# Shaping a minibinder against an HxlR-type protein

The target is an HTH hxlR-type domain-containing protein from Actinomycetes.

Target sequence: MTQREPDAGAILPYCPYFDAATRMLGRRWAATVLRVLVVGPARFSDIAAAIPGMTDKLLSQRLKDLEVEGMVERRVDPGPPVRVDYRLTEKGAALSKVLLALNRWALRWVEPVAH

Starting minibinder: GKMTKEELENEIELLEGIREVLEVDIAQNKRRKAEFKRKVKSGKTSEEKKAMYRHKFRLVDRVENKSQARLKAAKKRLKKLKKALAAL

Backbone model:
């Protein structure tokens, strides 16, 4: 595995890879959808039901974004009836420990915002 | 083959995190189901909304049942991994 090197001589604590990762995770519900999938594959309706206030339109948009980012894949199991689930890719699964650590930190330090 | 000490420790750490997430989510789903049940019982809730809350209850119940099965599997796997680690 090749690690990326920080810019030599830089004084400022800026990393474009970190910035890009946080922008992806900062889209509304993106990290939450990924967290649902950390525990295993799920159907669209199961993901929607797992997240209070999630609409089908927004969930569809987030899953499409996450597929484009290579984090999530849609799996089709043929046969009557056709079954479709979503699961983390290898890239998405590599983020699992980060998401679990964030969850643990949030449970200790964060007050949820009511909607 | 056999897992190394480091592989066992890493897998245990991951599964402990997954177990914690599942426990939090199950507790939340139990609270959500209780809330939906109260809404169905309330005289202030229209019949249309009662039907909606019954539907939401069933969906959340399905999600919780899946989480309970995954929690049982995670606990079983953790027990095996911890036994393997102790044997090293």
């Amino acid at each position: 595995m090749t690690q990326r090197e920080p810019d030599a001589g830089a004084i400022l604590p800026y990393c474009p890879y970190f910035d890009a990762a946080t922008r992806m995770l900062g889209r509304r519900w993106a990290a939450t959808v990924l967290r649902v999938l950390v525990v295993g594959p799920a159907r669209f309706s199961d993901i929607a039901a797992a997240i209070p206030g999630m609409t089908d339109k927004l969930l569809s948009q987030r899953l499409k974004d996450l597929e484009v980012e290579g984090m999530v894949e849609r799996r089709v199991d043929p046969g009557p009836p056709v079954r479709v689930d979503y699961r983390l890719t290898e890239k998405g699964a590599a983020l699992s420990k980060v998401l679990l650590a964030l969850n643990r930190w949030a449970l200790r330090w964060v007050e949820p915002v009511a909607h | 083959g056999k897992m190394t000490k480091e592989e066992l420790e890493n897998e245990i750490e991951l599964l402990e995190g997954i177990r914690e997430v599942l426990e939090v989510d199950i507790a939340q789903n139990k609270r959500r189901k209780a809330e939906f049940k109260r809404k169905v019982k309330s005289g202030k809730t229209s019949e249309e909304k009662k039907a909606m809350y019954r539907h939401k209850f069933r969906l959340v119940d399905r999600v919780e049942n899946k989480s309970q099965a995954r929690l049982k599997a995670a606990k079983k796997r953790l027990k095996k991994l911890k036994k393997a680690l102790a044997a090293l």

All structures and effects on binding here are computed predictions, not measurements.

## The faces of the two helices

The first design makes K66R and R70K on the binder's second helix. K66 forms a salt bridge with target D46, while R70 lies against target V39 and G40 and hydrogen-bonds to the P41 backbone. This variant is predicted to be a weaker binder than the start, which remains the current lead. Both polar links survive, but K70 loses G40 and R66 sits near the target's positive R43. Shape and placement seem to matter even when charge is conserved.

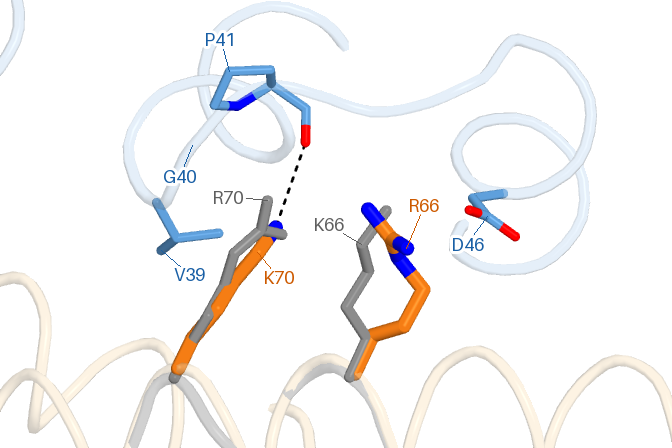
K66R and R70K beside target V39, G40, P41 and D46, with old side chains gray, new ones orange and target residues blue. Only one of the repeated predictions is pictured each time, with dashes for its possible hydrogen bonds; only those that persist from model to model count as bonds in the text.

On the first helix, E16R and G17A replace a glutamate that grazes target R104 and a glycine that grazes L100 and R104. Predicted affinity falls sharply relative to the current lead. The complex cannot be modelled with confidence, so repulsion from R104 or crowding by the added methyl are only guesses.

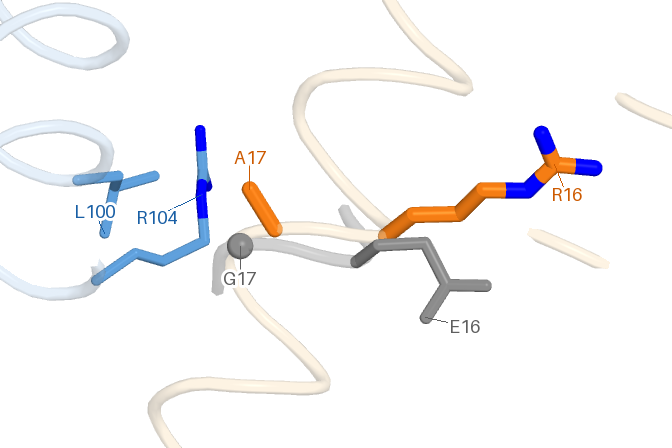
E16R and G17A with target L100 and R104.

Next, L59I alters a residue that brushes target A49, and K66Y replaces the lysine paired with target D46. Following these mutations, the complex shows greatly impaired binding in the prediction. I59 settles against A49 and Y66 hydrogen-bonds to the target's P41 backbone, but binder V63 comes off D46. The ring or the branched isoleucine may disturb how the second helix sits.

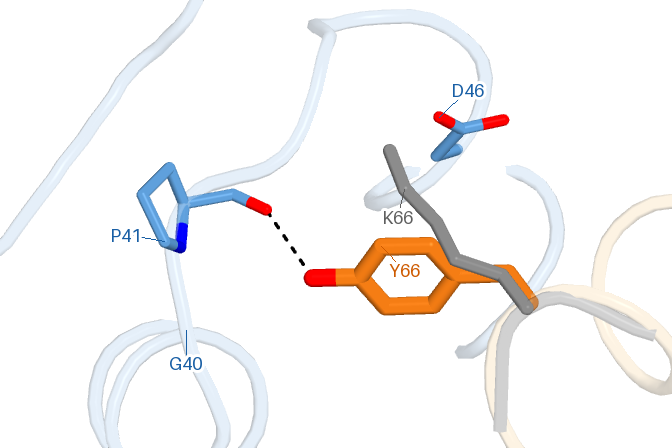
K66Y beside target G40, P41 and D46.

A27P changes a first-helix residue with no steady target contact, and L59G removes the side chain brushing target A49. Predicted affinity improves, and this design becomes the current lead. P27 makes no steady contact and G59 still only skims A49. Elsewhere, binder N10 gains a hydrogen bond to target K97, while binder V21 and R62 lose target L100 and S45, respectively. These contacts do not readily explain the gain, and both proline and glycine usually destabilize helices.

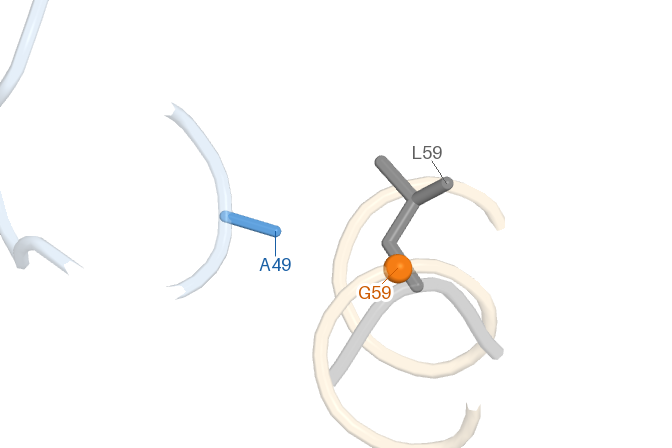
L59G beside target A49.

## Around target V39 and K97

N10R replaces the asparagine now bonded to target K97, and R70S shortens the arginine lying along target V39, G40 and P41. The variant's modelled grip is far looser than before. R10 only grazes K97, S70 only grazes V39, and binder V21 and L22 lose V39 too. Serine is probably too short to reach the target loop, and arginine is an awkward neighbour for a lysine.

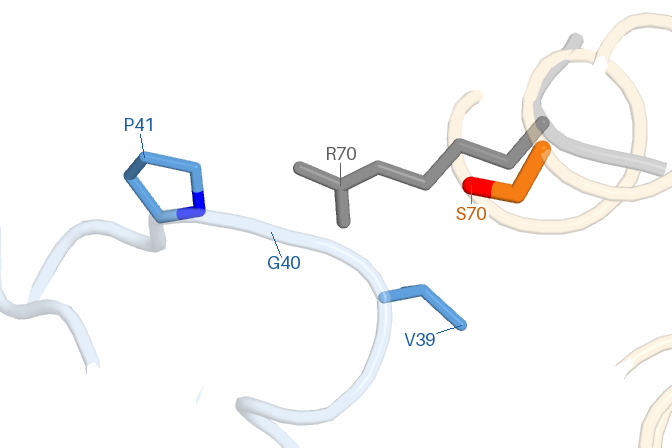
R70S beside target V39, G40 and P41.

V21A trims a first-helix valine nestled against target R35, V39 and N103, while G43P changes a binder loop residue with no steady contact. With both in place, the binder is expected to hold the target much more loosely. A21 makes only glancing contact with target R35, L100 and N103, and P43 stays off the target. Lost hydrophobic packing is the likelier cause, though the proline could affect the fold.

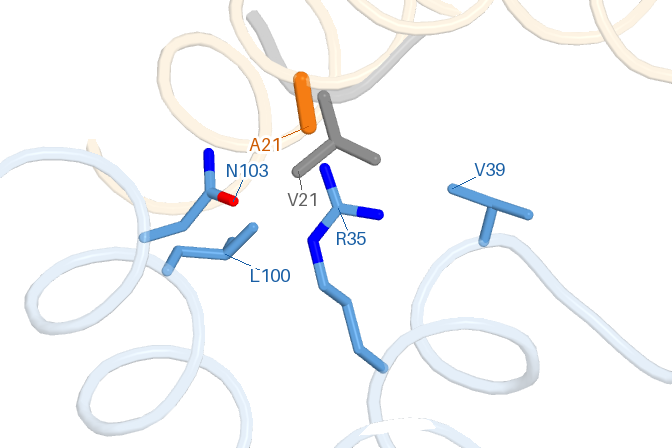
V21A among target R35, V39, L100 and N103.

N10D puts a charge on the hydrogen-bond partner of target K97, alongside F36Y at a first-helix site off the interface. The variant is predicted to be about as effective a binder as the current lead, and is not carried forward. D10 forms a salt bridge with K97, and Y36 finds no partner. The new ion pair may do little more than repay the cost of shedding water.

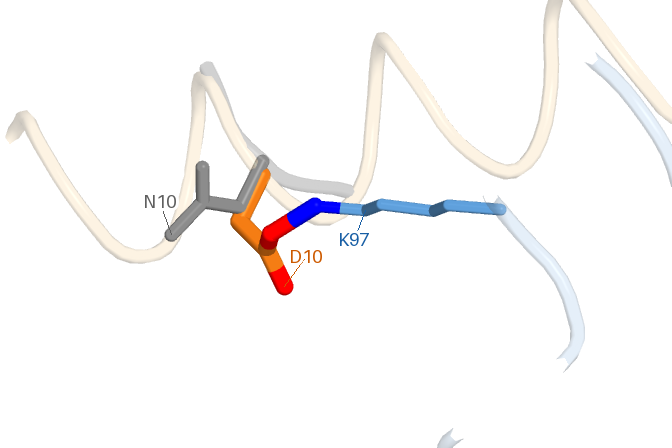
N10D beside target K97.

## Target R104 and the stretch from R43 to P52

E20Q neutralizes the glutamate paired with target R104. With it, R32E reverses the charge of a first-helix arginine that hydrogen-bonds to the target's A49 backbone and leans on P52. Computed affinity drops far below the current lead's. Q20 and E32 keep only slight contact with R104 and P52, respectively. Glutamate cannot donate a hydrogen bond to a backbone carbonyl, which makes R32E a plausible cause, though it is not tested alone.

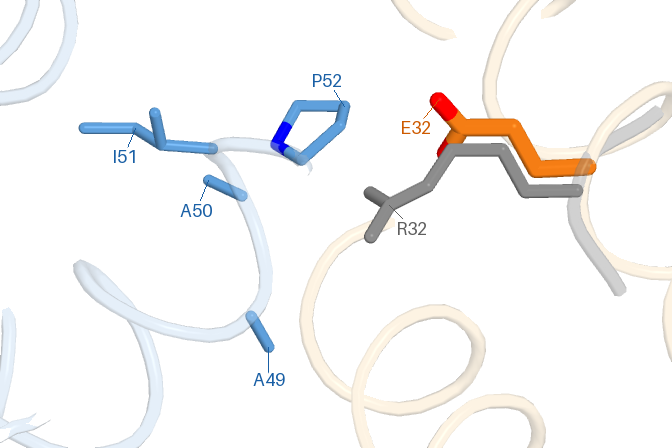
R32E beside target A49, A50, I51 and P52.

E20K and R62M change the salt-bridge partners of target R104 and D46, on the first and second helix respectively. The resulting complex shows severely impaired binding in the model. K20 has no steady contact, and M62 merely brushes target R43. Neither bridge is replaced by useful packing, and the lysine may also be repelled by R104.

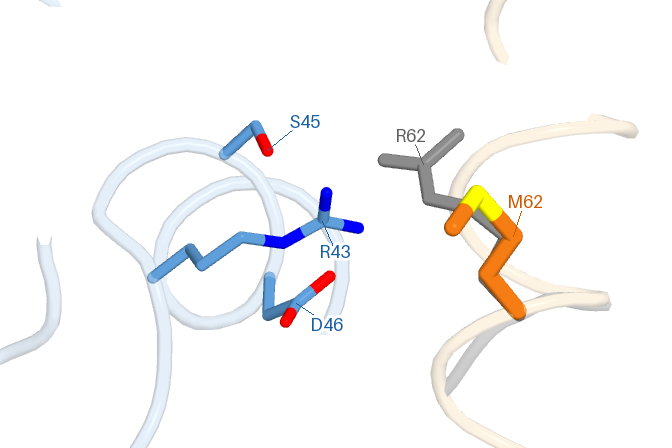
R62M beside target R43, S45 and D46.

E20W and R62D revisit the same partners of target R104 and D46. Predicted affinity is greatly diminished against the current lead. W20 spreads across target L100, N103, R104 and L107, but binder N10, V21 and V24 lose target K97, R35 and L107, respectively. D62 pairs with target R43 while sitting close to the negative D46. The tryptophan may gain its contacts at its neighbours' expense, and repulsion between the aspartates could add to the cost.

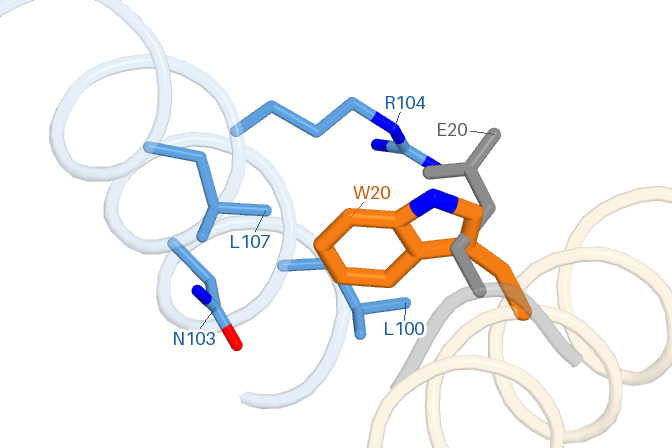
E20W among target L100, N103, R104 and L107.

Q28H changes a first-helix residue with no steady contact, and G59L restores leucine where glycine skims target A49. The predicted grip is looser than the current lead's. H28 just reaches target P52, L59 grazes A49, and binder R62 regains its hydrogen bond to target S45. The contacts offer no clear explanation, but the result fits a preference for glycine at binder position 59.

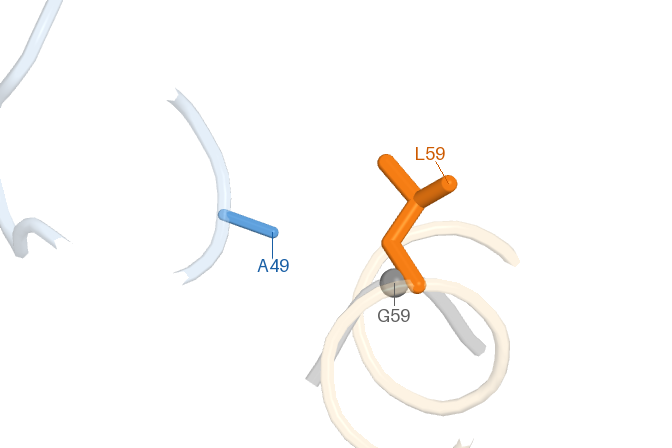
G59L beside target A49.

E20I replaces the glutamate bridging to target R104, and N29Y enlarges a first-helix residue with no steady contact. With these mutations, the binder is predicted to bind more tightly, and it becomes the current lead. I20 rests against R104 and Y29 against target A50. Binder R32 adds a hydrogen bond to the A50 backbone, while binder V63 loses target A49. The salt bridge thus appears dispensable, perhaps because isoleucine can use the arginine's hydrocarbon stem, though the gain could belong to either mutation.

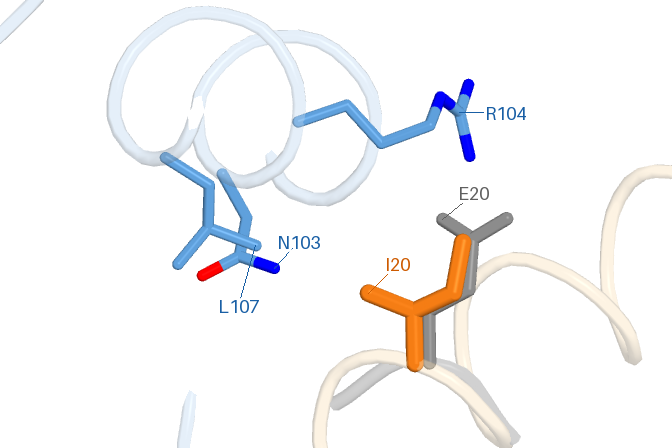
E20I beside target N103, R104 and L107.

## The rim and centre of the interface

In the current lead, L14 only brushes target S96 and L100, and K66 only brushes target P41 and D46. The L14V and K66T variant is predicted to bind about equally well, and the lead stands. V14 contacts target K97, binder I18 picks up L100, and T66 has no steady contact. The lysine at binder position 66 apparently contributes little in this background.

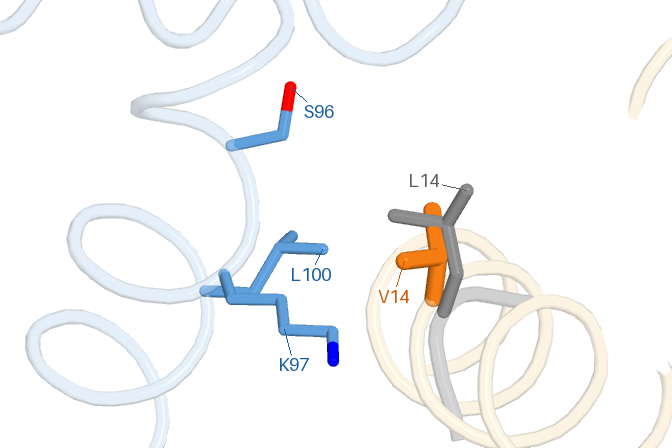
L14V beside target S96, K97 and L100.

D25Q neutralizes the first-helix aspartate paired with target R35, and G59F puts a ring where glycine skims target A49. Modelled affinity decreases steeply. Q25 hardly reaches R35 and F59 lies against target S45, while binder I20, V21 and R32 lose their holds on target R104, V39 and the A50 backbone. Either the missing salt bridge or the added bulk could be unseating the first helix.

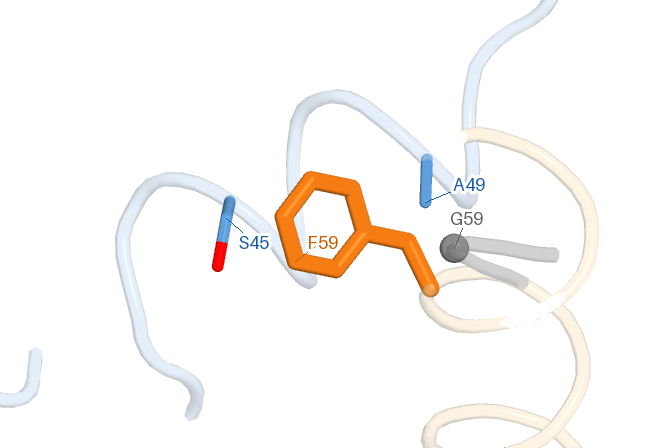
G59F beside target S45 and A49.

I18W enlarges a first-helix residue resting on target V38 and V39, and R70I replaces the arginine along target V39, G40 and P41. Following these mutations, predicted binding is badly impaired. W18 contacts target V38 and L100, and I70 keeps only V39, while binder V21 loses target R35 and V39. Isoleucine's side chain cannot hydrogen-bond to P41, and tryptophan may be too large for this patch.

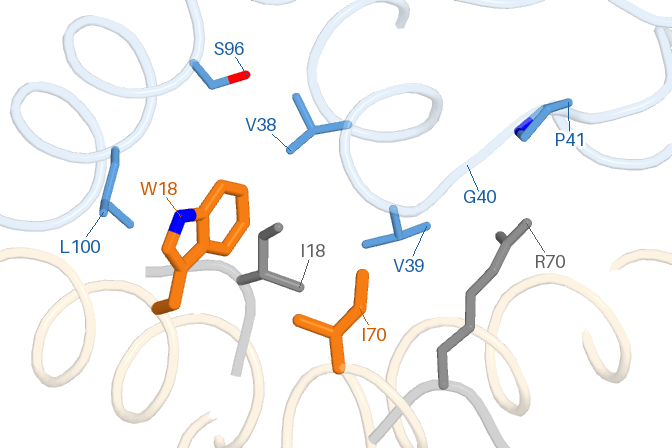
I18W and R70I with target V38, V39, G40, P41, S96 and L100.

N10Q lengthens the hydrogen-bond partner of target K97, and V63N puts a polar group where a second-helix valine touches target D46 and A50. Computed affinity is diminished compared with the current lead. Q10 only grazes K97, and binder E13 loses its salt bridge to that lysine. N63 stays against D46 and bonds to its backbone, but gives up A50. The new hydrogen bond probably fails to offset these losses.

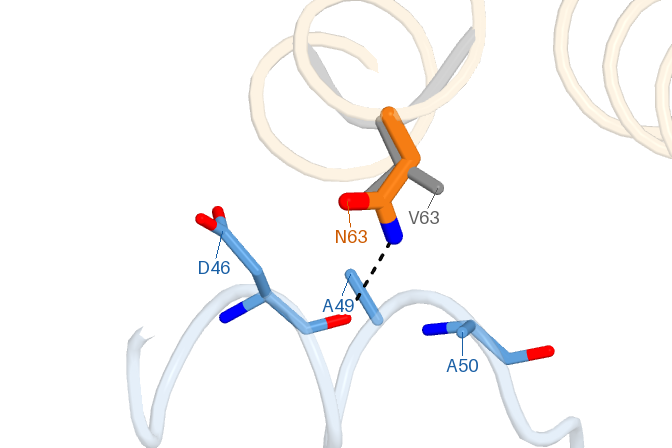
V63N beside target D46, A49 and A50.

L14N changes the leucine brushing target S96 and L100, and V63R replaces the valine against target D46 and A50. The variant's expected grip is looser than the current lead's. N14 makes the same light contacts, and R63 keeps only A50. Binder K66 regains a salt bridge to D46, but binder R62 loses its own, and binder R32 loses the A50 backbone. A long, charged side chain may disturb these nearby arginines.

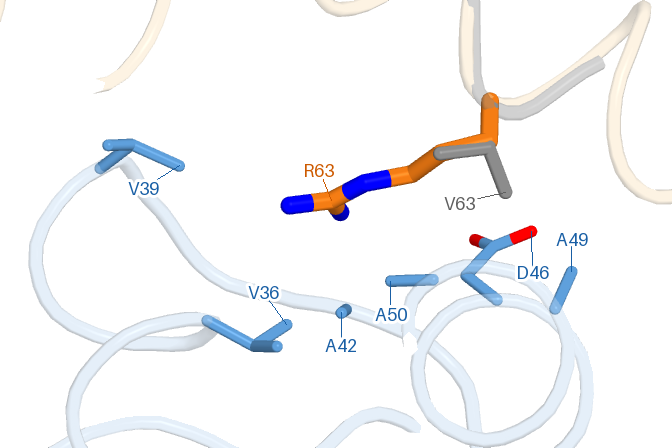
V63R with target V39, A42, D46, A49 and A50.

## What this target wants

The best design carries E20I, A27P, N29Y and L59G. It is predicted to bind far better than the start, with a confidently modelled interface.

Final sequence: GKMTKEELENEIELLEGIRIVLEVDIPQYKRRKAEFKRKVKSGKTSEEKKAMYRHKFRGVDRVENKSQARLKAAKKRLKKLKKALAAL

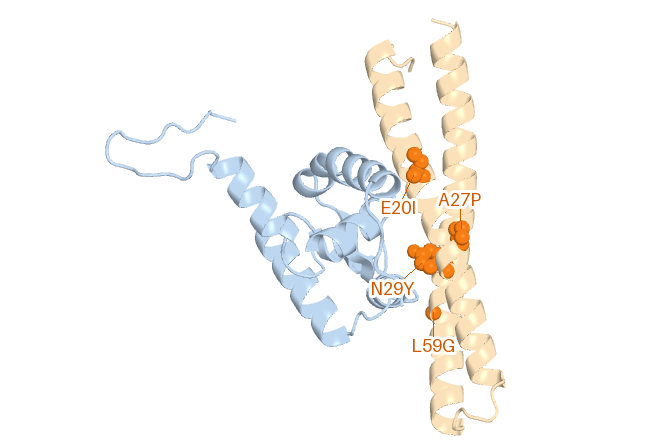
The whole final complex, with the target pale blue, the binder pale orange and side chains that differ from the start as orange spheres.

Because the mutations come in pairs, preferences at single positions are inferences. Along the binder's first helix, the predictions favor medium-sized hydrophobic residues: I18, V21 and L22 around target V39, I20 against target R104, and V24 against target L107. Binder Y29 and V63 extend the packing to target A50.

Around this packing, they favor an acid at binder position 25 for target R35, and arginines at 32, 62 and 70 for the target's A49–A50 backbone, D46 and P41 backbone, respectively. Target K97 is served by binder E13 and by asparagine or aspartate at 10. Glycine is favored at 59, in a background that includes P27, while valine at 14 and threonine at 66 are tolerated together.

The predictions argue against tryptophan at binder positions 18 and 20, shrinking V21, adding bulk at 59, making 63 polar, and giving up D25 or any of those arginines. They favor side chains that add contact while leaving the packing on target V39 and the surrounding polar anchors in place.